Antibody substitutions against a DUF2197 domain-containing protein

The target is a DUF2197 domain-containing protein from Chloroflexota, possibly one domain of it. Its site spans a helical face, strands and adjoining loops, with a mixture of hydrophobic and charged side chains.

Target sequence: MHVRCTYCRQSNNLSRDFMVQAVAEAQEQKLKYFKVECINCRKLIKVPVSQMKRYVPDLPAQAEEDTA

Starting antibody Fv: VH: QVQLVESGGGVVRPGRSLRLSCAASGFTFSFYAMNWVRQAPGKGLEWVAYIIYDGYNKYYRDSVKGRFTISRDDSKNTLYLQMNSLRTEDTAVYYCARNLRPLRDDGDYQHGLDVWGLGTTVTVSS VL: DIVMTQSPLSLSVTPGEPASISCRSSQSVVDSSGDNRLDWYLQKPGHSPQLLIYLASNRASGVPDRFSGSGSGTEYTLKISRVEAEDVGVYYCMQSVTKPDTFGQGTKLEIK

Computed backbone of the complex, before any changes:
Amino acid sequence: MHVRCTYCRQSNNLSRDFMVQAVAEAQEQKLKYFKVECINCRKLIKVPVSQMKRYVPDLPAQAEEDTA
Amino acid sequence: QVQLVESGGGVVRPGRSLRLSCAASGFTFSFYAMNWVRQAPGKGLEWVAYIIYDGYNKYYRDSVKGRFTISRDDSKNTLYLQMNSLRTEDTAVYYCARNLRPLRDDGDYQHGLDVWGLGTTVTVSS
Amino acid sequence: DIVMTQSPLSLSVTPGEPASISCRSSQSVVDSSGDNRLDWYLQKPGHSPQLLIYLASNRASGVPDRFSGSGSGTEYTLKISRVEAEDVGVYYCMQSVTKPDTFGQGTKLEIK
Repeated sequence: MHVRCTYCRQSNNLSRDFMVQAVAEAQEQKLKYFKVECINCRKLIKVPVSQMKRYVPDLPAQAEEDTA
Repeated sequence: QVQLVESGGGVVRPGRSLRLSCAASGFTFSFYAMNWVRQAPGKGLEWVAYIIYDGYNKYYRDSVKGRFTISRDDSKNTLYLQMNSLRTEDTAVYYCARNLRPLRDDGDYQHGLDVWGLGTTVTVSS
Repeated sequence: DIVMTQSPLSLSVTPGEPASISCRSSQSVVDSSGDNRLDWYLQKPGHSPQLLIYLASNRASGVPDRFSGSGSGTEYTLKISRVEAEDVGVYYCMQSVTKPDTFGQGTKLEIK
């Protein structure tokens, strides 16, 4: 998934594996946004968890709130 | 239980190489920018290198650029520092350190080295 | 590179008394969002550094409230309201607004 930095407009590419882990963490912590560091300016980009979930493969039993 | 443990230090002659490792546990390593910071005997702290979560965007202090390579293997929760062409002025304790990452929407802070390892000692001498 | 200059380089404090350490940068450490990219660390004798204050004024988790940070632009201060024996060590400021990240030279705090 590509996310454009709200500060410097740099495109940041989030891998599928990253988004799987990020969605799991965000659901466990009950977050609407996941903060991602911009590769250019290093400011935190707030990425909607709902947007990342569109890229997460269907998981058996949806292991929500996995903290391990 | 968040923990960083360095290894791979030793005593070597100038011009030789060492590879440092930093094993991470108790947190999702792939989310964090990671750093190496060193401290020469009796001296202050000196930032060495850092790598963003993507594994590709890397930064080095000028005195090590071209000689040191920072890398990460997220499948092993491990940060590395490959140190080539070592010099006596590289003699130090090397720490790995994690950048603070806020979970909640309470500000735009990206820095603060909130977790440090115990350090591994590198001695470069003739 | 941004040069970070600490003052004093050494201080002796009677237990229970306040202490103050200043950090001056050669140029502003305020980022384009207005955040002060200045941290404070303590290295106790024989230990790794530990984060005390990030973004000039935020206490890290588990840091006692007798530690406080303030400042903006090029001038920053760490204050300890009542020094305790466990506060002994070397204090460092660090900027992260411009690469490379740079530390001050350190301030050694001792008990009188």

Residues are numbered sequentially along each chain. All structures and outcomes here are computed predictions, plausible but untested by experiment. Each step alters the template, the best design so far, and is compared with it.

1. What does heavy-chain L103Q do in CDR-H3? It ranks better and becomes the template. Leucine lies against target Gln29, whereas glutamine rests on target Phe34 and Lys35 and hydrogen-bonds to the Lys35 backbone. Heavy-chain Asn99 also gains a hydrogen bond to target Arg42. An amide that can engage the strand's backbone probably suits this spot better than a purely hydrophobic group.

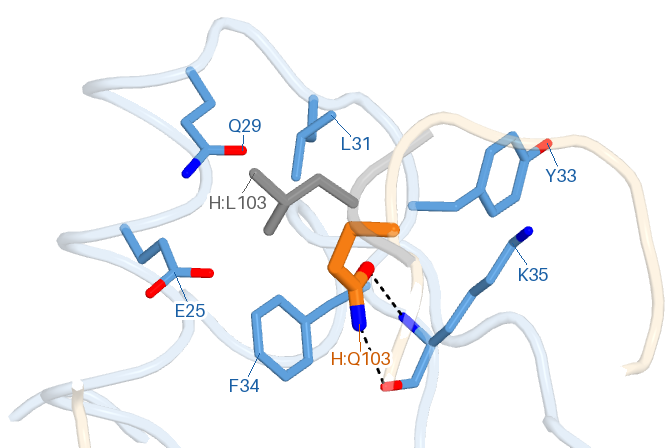
Heavy-chain L103Q, with the old side chain gray, the new one orange, and target residues including Gln29, Phe34 and Lys35 blue. Throughout, dashed lines are the polar contacts of just the one model drawn; a bond that most other predictions lack is treated as absent in the text.

2. How does heavy-chain N57W fare in CDR-H2? It scores far below the template. Asparagine sits against target Ile39, which tryptophan only grazes. Hydrogen bonds from heavy-chain Tyr53 to the target Glu37 backbone and from heavy-chain Asn99 to target Arg42 disappear, suggesting that the large ring displaces its neighbours.

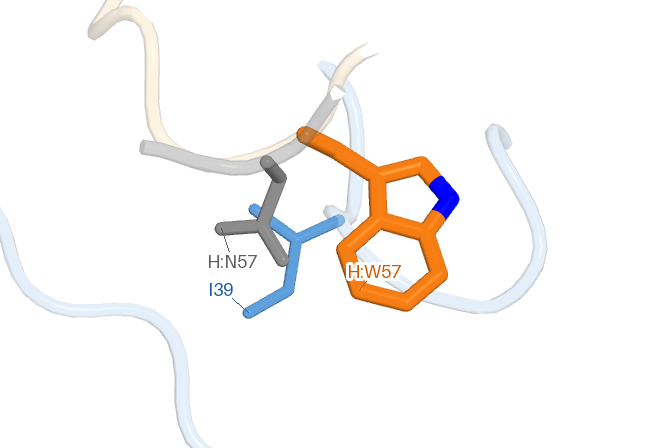
Heavy-chain N57W beside target Ile39.

3. What follows from heavy-chain D106N in CDR-H3? Predicted binding is much weaker. Aspartate only brushes target Lys35, and asparagine makes no lasting contact. However, heavy-chain Asp105 and Gly107 lose their backbone hydrogen bonds to that lysine, so the negative charge may help organize the loop around it.

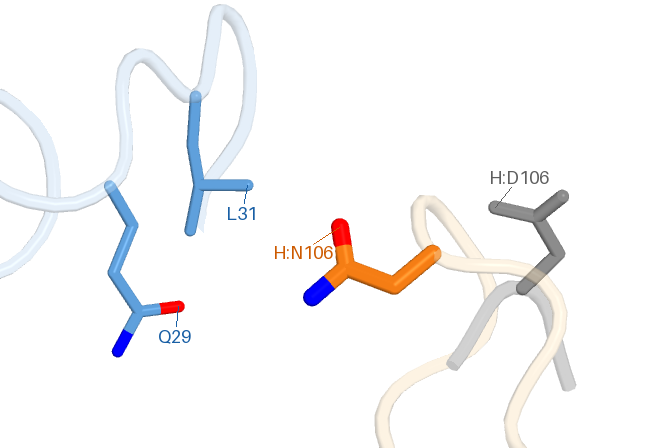
Heavy-chain D106N near target Gln29 and Leu31, with the old binder laid onto the new pose.

4. Where does heavy-chain R101L, also in CDR-H3, rank? It scores far above the template and replaces it. Arginine's salt bridge to target Glu25 gives way to leucine packing against target Leu44, while heavy-chain Thr28 and Gln103 gain contacts with target Gln21 and Leu31, respectively. A compact hydrophobic residue apparently seats the loop well enough to outweigh the lost ion pair.

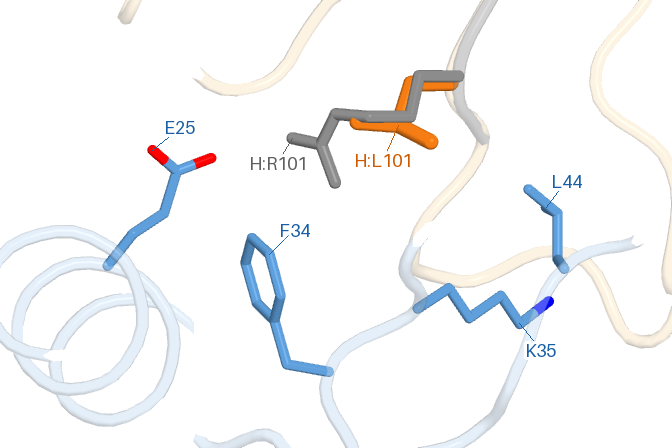
Heavy-chain R101L with target Glu25, Phe34, Lys35 and Leu44.

5. What is the effect of heavy-chain D108W? The design ranks far worse. Aspartate touches and hydrogen-bonds to target Tyr7, and its backbone pairs with that of target Leu44. Tryptophan keeps only a glancing contact with Leu44, perhaps because its bulk shifts this stretch of CDR-H3.

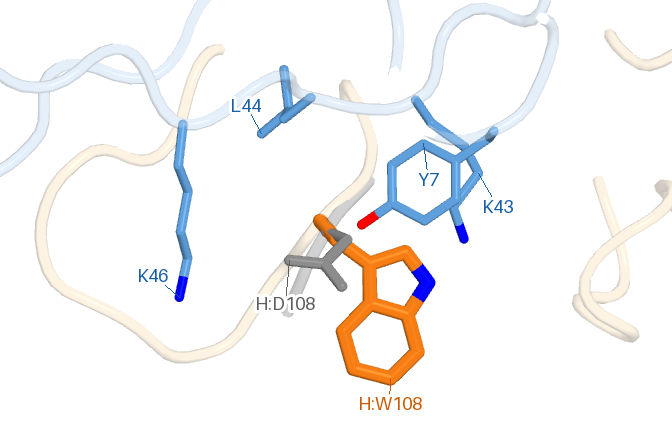
Heavy-chain D108W with target Tyr7, Lys43, Leu44 and Lys46.

6. Does heavy-chain S30N in CDR-H1 change the ranking? It scores about level, and the template stays. Both side chains hydrogen-bond to Gln21 on the target helix, and asparagine's extra packing there brings no clear benefit.

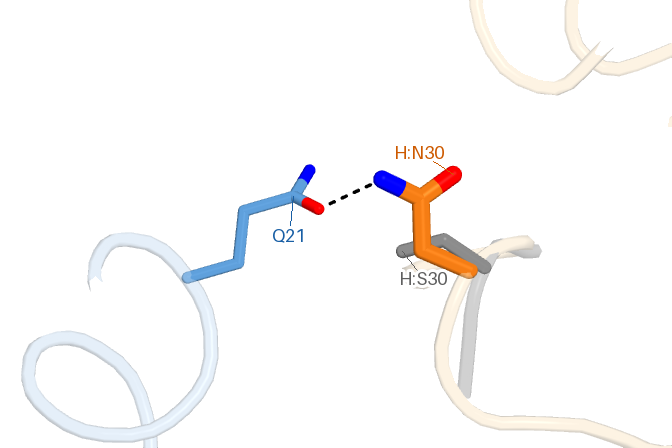
Heavy-chain S30N beside target Gln21.

7. How does heavy-chain P102D compare? Predicted binding is weaker. The backbone hydrogen bond to target Lys35 survives, but proline's contact with target Leu44 is lost. Aspartate is a poor partner for leucine and may also leave CDR-H3 more flexible.

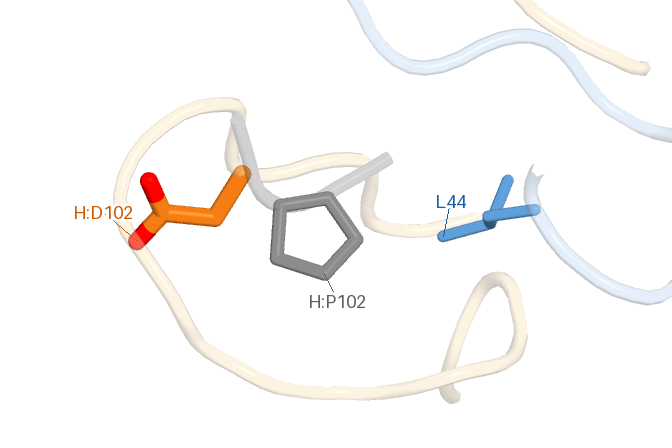
Heavy-chain P102D beside target Leu44.

8. What happens with heavy-chain A33R, Y50D, I52D and D108L together? The variant ranks far worse. In the template, heavy-chain Tyr50, Ile52 and Asp108 contact target Arg42, Ile39 and Tyr7, respectively, and heavy-chain Ala33 skims target Glu37 and Arg42. The variant cannot be placed reliably on the target, so its contacts offer no explanation, and no single substitution can be blamed.

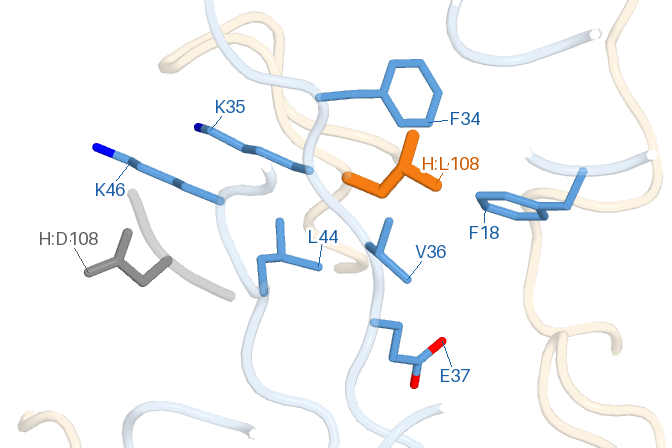
Heavy-chain D108L near target Lys35, Leu44 and Lys46, with the variant laid onto the earlier design's pose.

9. What does light-chain S33D do in CDR-L1? Predicted binding is about the same, so serine stays. Its hydrogen bond to target Lys43 becomes a salt bridge with added packing. The positive light-chain Arg37 also comes close to that lysine, which may cancel the gain.

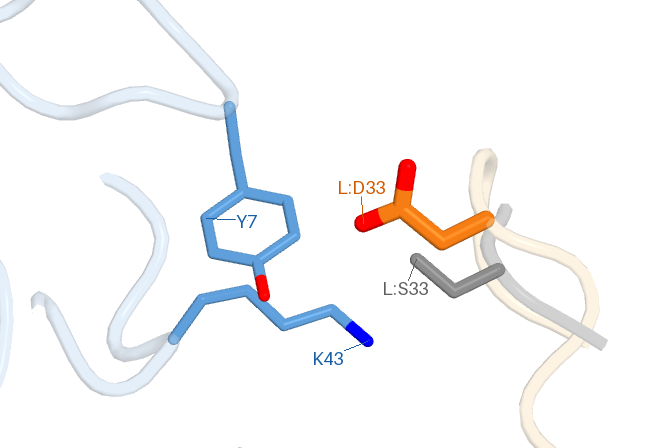
Light-chain S33D with target Tyr7 and Lys43.

10. How does heavy-chain I52T fare in CDR-H2? It scores below the template. Both residues lie against target Ile39, but the surroundings rearrange: heavy-chain Tyr50 and Asn57 gain hydrogen bonds, while heavy-chain Tyr53 lets go of target Glu37 and heavy-chain Asn99 loses its bond to target Arg42. Threonine's smaller hydrophobic surface may contribute to the drop.

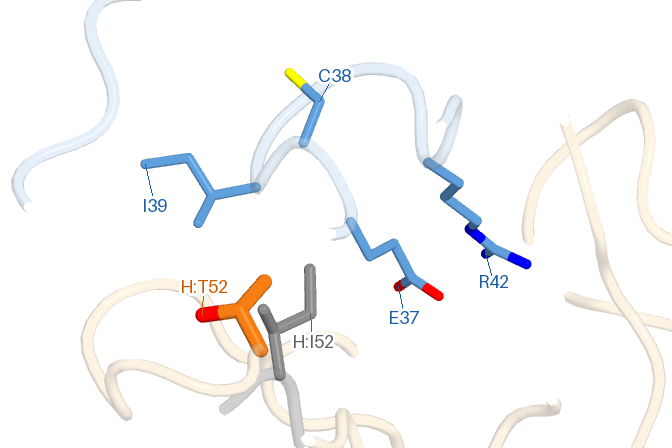
Heavy-chain I52T with target Glu37, Ile39 and Arg42.

11. What comes of combining heavy-chain N57F, L101Q, R104T and D108Y? Predicted binding is far weaker. Phenylalanine meets target Arg42, and glutamine trades leucine's packing on target Leu44 for a bond to the target Lys35 backbone. Threonine loses arginine's bond to the target Gln29 backbone, while tyrosine touches target Tyr7 without aspartate's hydrogen bond to it. These effects cannot be separated here.

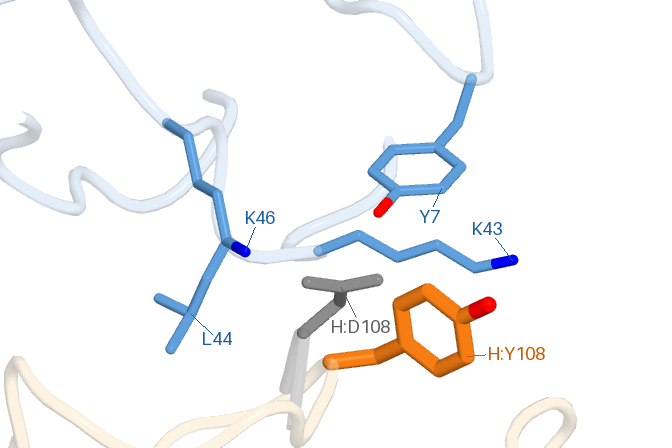
Heavy-chain D108Y with target Tyr7, Lys43, Leu44 and Lys46.

12. What does heavy-chain N57F do alone? It ranks far worse. Phenylalanine contacts target Ile39 more fully than asparagine does in this template, yet heavy-chain Tyr53 and Asn99 lose the same hydrogen bonds as in step 2. Aromatic bulk here seems to disturb the surrounding polar contacts.

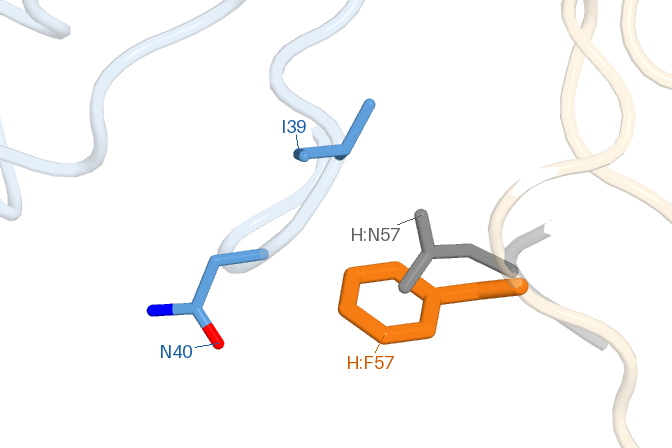
Heavy-chain N57F beside target Ile39 and Asn40.

13. How do heavy-chain Y50W, Y53F and R104G perform with light-chain S32F? Together they score far below the template. Tryptophan only skims target Arg42, and glycine gives up arginine's contacts with target Gln29 and Leu31. Heavy-chain Phe53 stays against target Leu14, Phe18 and Val36 but has no hydroxyl for the target Glu37 backbone. Light-chain Phe32 gains packing on target Tyr7, Cys8 and Cys41. The losses apparently dominate, though each one's share is unknown.

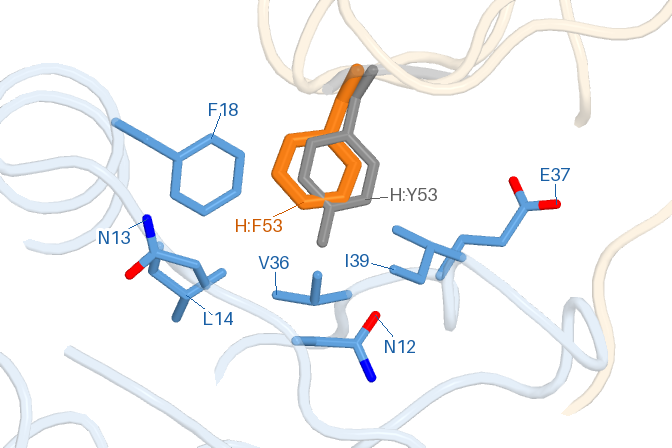
Heavy-chain Y53F with target Leu14, Phe18, Val36, Glu37 and Ile39.

14. Where does the combination of heavy-chain S30G, Y50R, D54S and P102N rank? It ranks far worse. The original serine, tyrosine and proline engage target Gln21, Arg42 and Leu44, respectively, while the aspartate hardly reaches target Ile39. The new arginine might repel target Arg42, but the modelled placement is too uncertain to establish a cause.

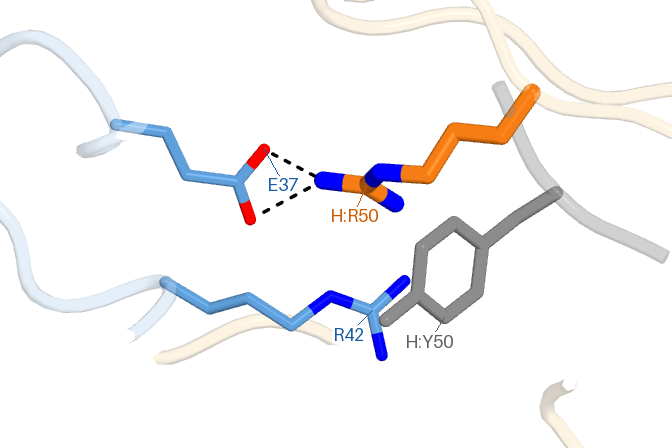
Heavy-chain Y50R with target Glu37 and Arg42.

15. What is the effect of heavy-chain Q103W? Predicted binding weakens. Tryptophan retains glutamine's packing against target Leu31 and Phe34, but neither its contact with target Lys35 nor its bond to that residue's backbone. Heavy-chain Thr28 also loses its hold on target Gln21 and Glu25.

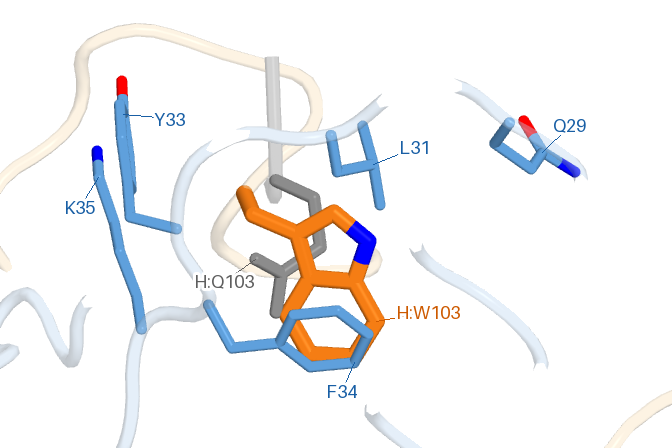
Heavy-chain Q103W with target Leu31, Phe34 and Lys35.

16. How does heavy-chain Q103F compare? It scores far below the template. Phenylalanine likewise keeps target Leu31 and Phe34 and loses Lys35. Leucine, tryptophan and phenylalanine all trail glutamine, which points to its hydrogen bond, although the contacts do not clearly explain why phenylalanine costs more than tryptophan.

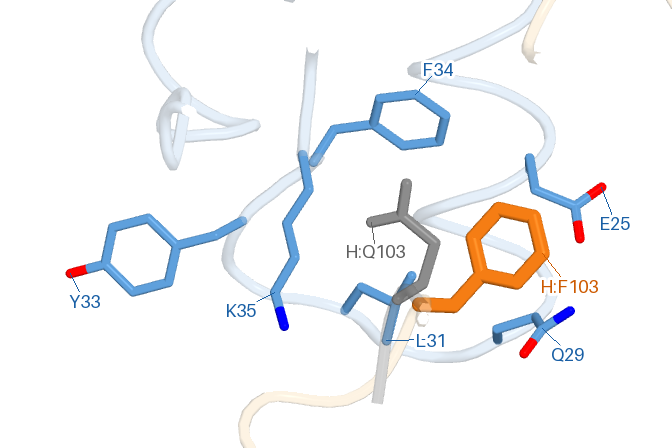
Heavy-chain Q103F with target Leu31, Phe34 and Lys35.

17. What follows from heavy-chain R104S? The design ranks worse. Arginine hydrogen-bonds to the target Gln29 backbone and lies along target Leu31. Serine makes no persistent contact, probably because it is too short.

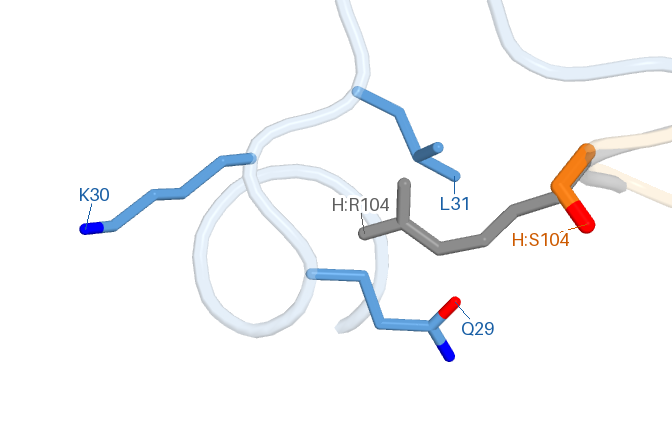
Heavy-chain R104S with target Gln29, Lys30 and Leu31.

18. What happens when heavy-chain S30R, F31H and I52T join light-chain K99R? Predicted binding is stronger, and all four enter the template. Heavy-chain Arg30 keeps the hydrogen bond to target Gln21, adds packing along the helix and forms a salt bridge with target Asp17. Heavy-chain His31 retains most of phenylalanine's packing and bonds to the target Phe18 backbone. Heavy-chain Thr52 still touches target Ile39, and light-chain Arg99, unlike the lysine, rests on target Arg42 despite their like charges. Since I52T alone ranks worse, the gain presumably involves the other substitutions, but none is isolated.

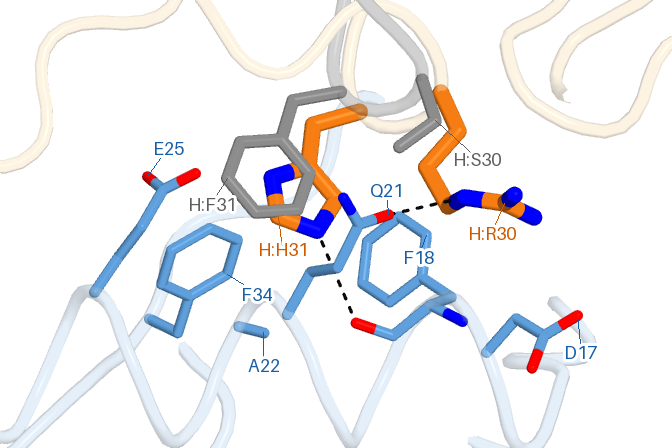
Heavy-chain F31H and S30R with target Asp17, Phe18, Gln21, Ala22 and Phe34.

The design from step 18 is the best overall and ranks far better than the start. It carries heavy-chain S30R, F31H, I52T, R101L and L103Q, plus light-chain K99R.

Final sequence: VH: QVQLVESGGGVVRPGRSLRLSCAASGFTFRHYAMNWVRQAPGKGLEWVAYITYDGYNKYYRDSVKGRFTISRDDSKNTLYLQMNSLRTEDTAVYYCARNLLPQRDDGDYQHGLDVWGLGTTVTVSS VL: DIVMTQSPLSLSVTPGEPASISCRSSQSVVDSSGDNRLDWYLQKPGHSPQLLIYLASNRASGVPDRFSGSGSGTEYTLKISRVEAEDVGVYYCMQSVTRPDTFGQGTKLEIK

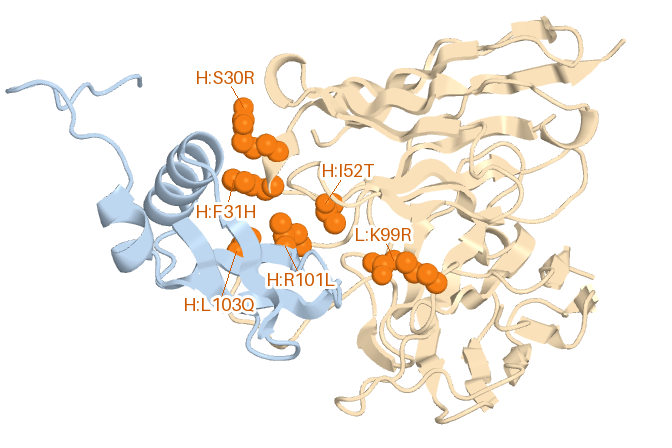
The final complex, with the target pale blue, the binder pale orange and side chains that differ from the start as orange spheres.

The predictions favor a CDR-H3 fitted to the target strands around Lys35 and Leu44. That means hydrophobic leucine and proline at heavy-chain positions 101 and 102, a glutamine at 103 that bonds to the target backbone, a long arginine at 104, and aspartates at 106 and 108.

On the target helix, they favor heavy-chain Arg30 and His31, which combine packing with polar bonds, though the evidence comes from a group of substitutions. Heavy-chain Tyr53 covers target Leu14, Phe18 and Val36, heavy-chain Tyr50 spans target Glu37 and Arg42, and light-chain aspartates 31, 35 and 101 complement target Lys43 and Arg42.

The predictions argue against aromatic residues at heavy-chain positions 57 and 103, tryptophan at 108, aspartate at 102, shortening 104 and neutralizing 106. An added contact is expected to strengthen binding only if it outweighs what the rest of the interface gives up.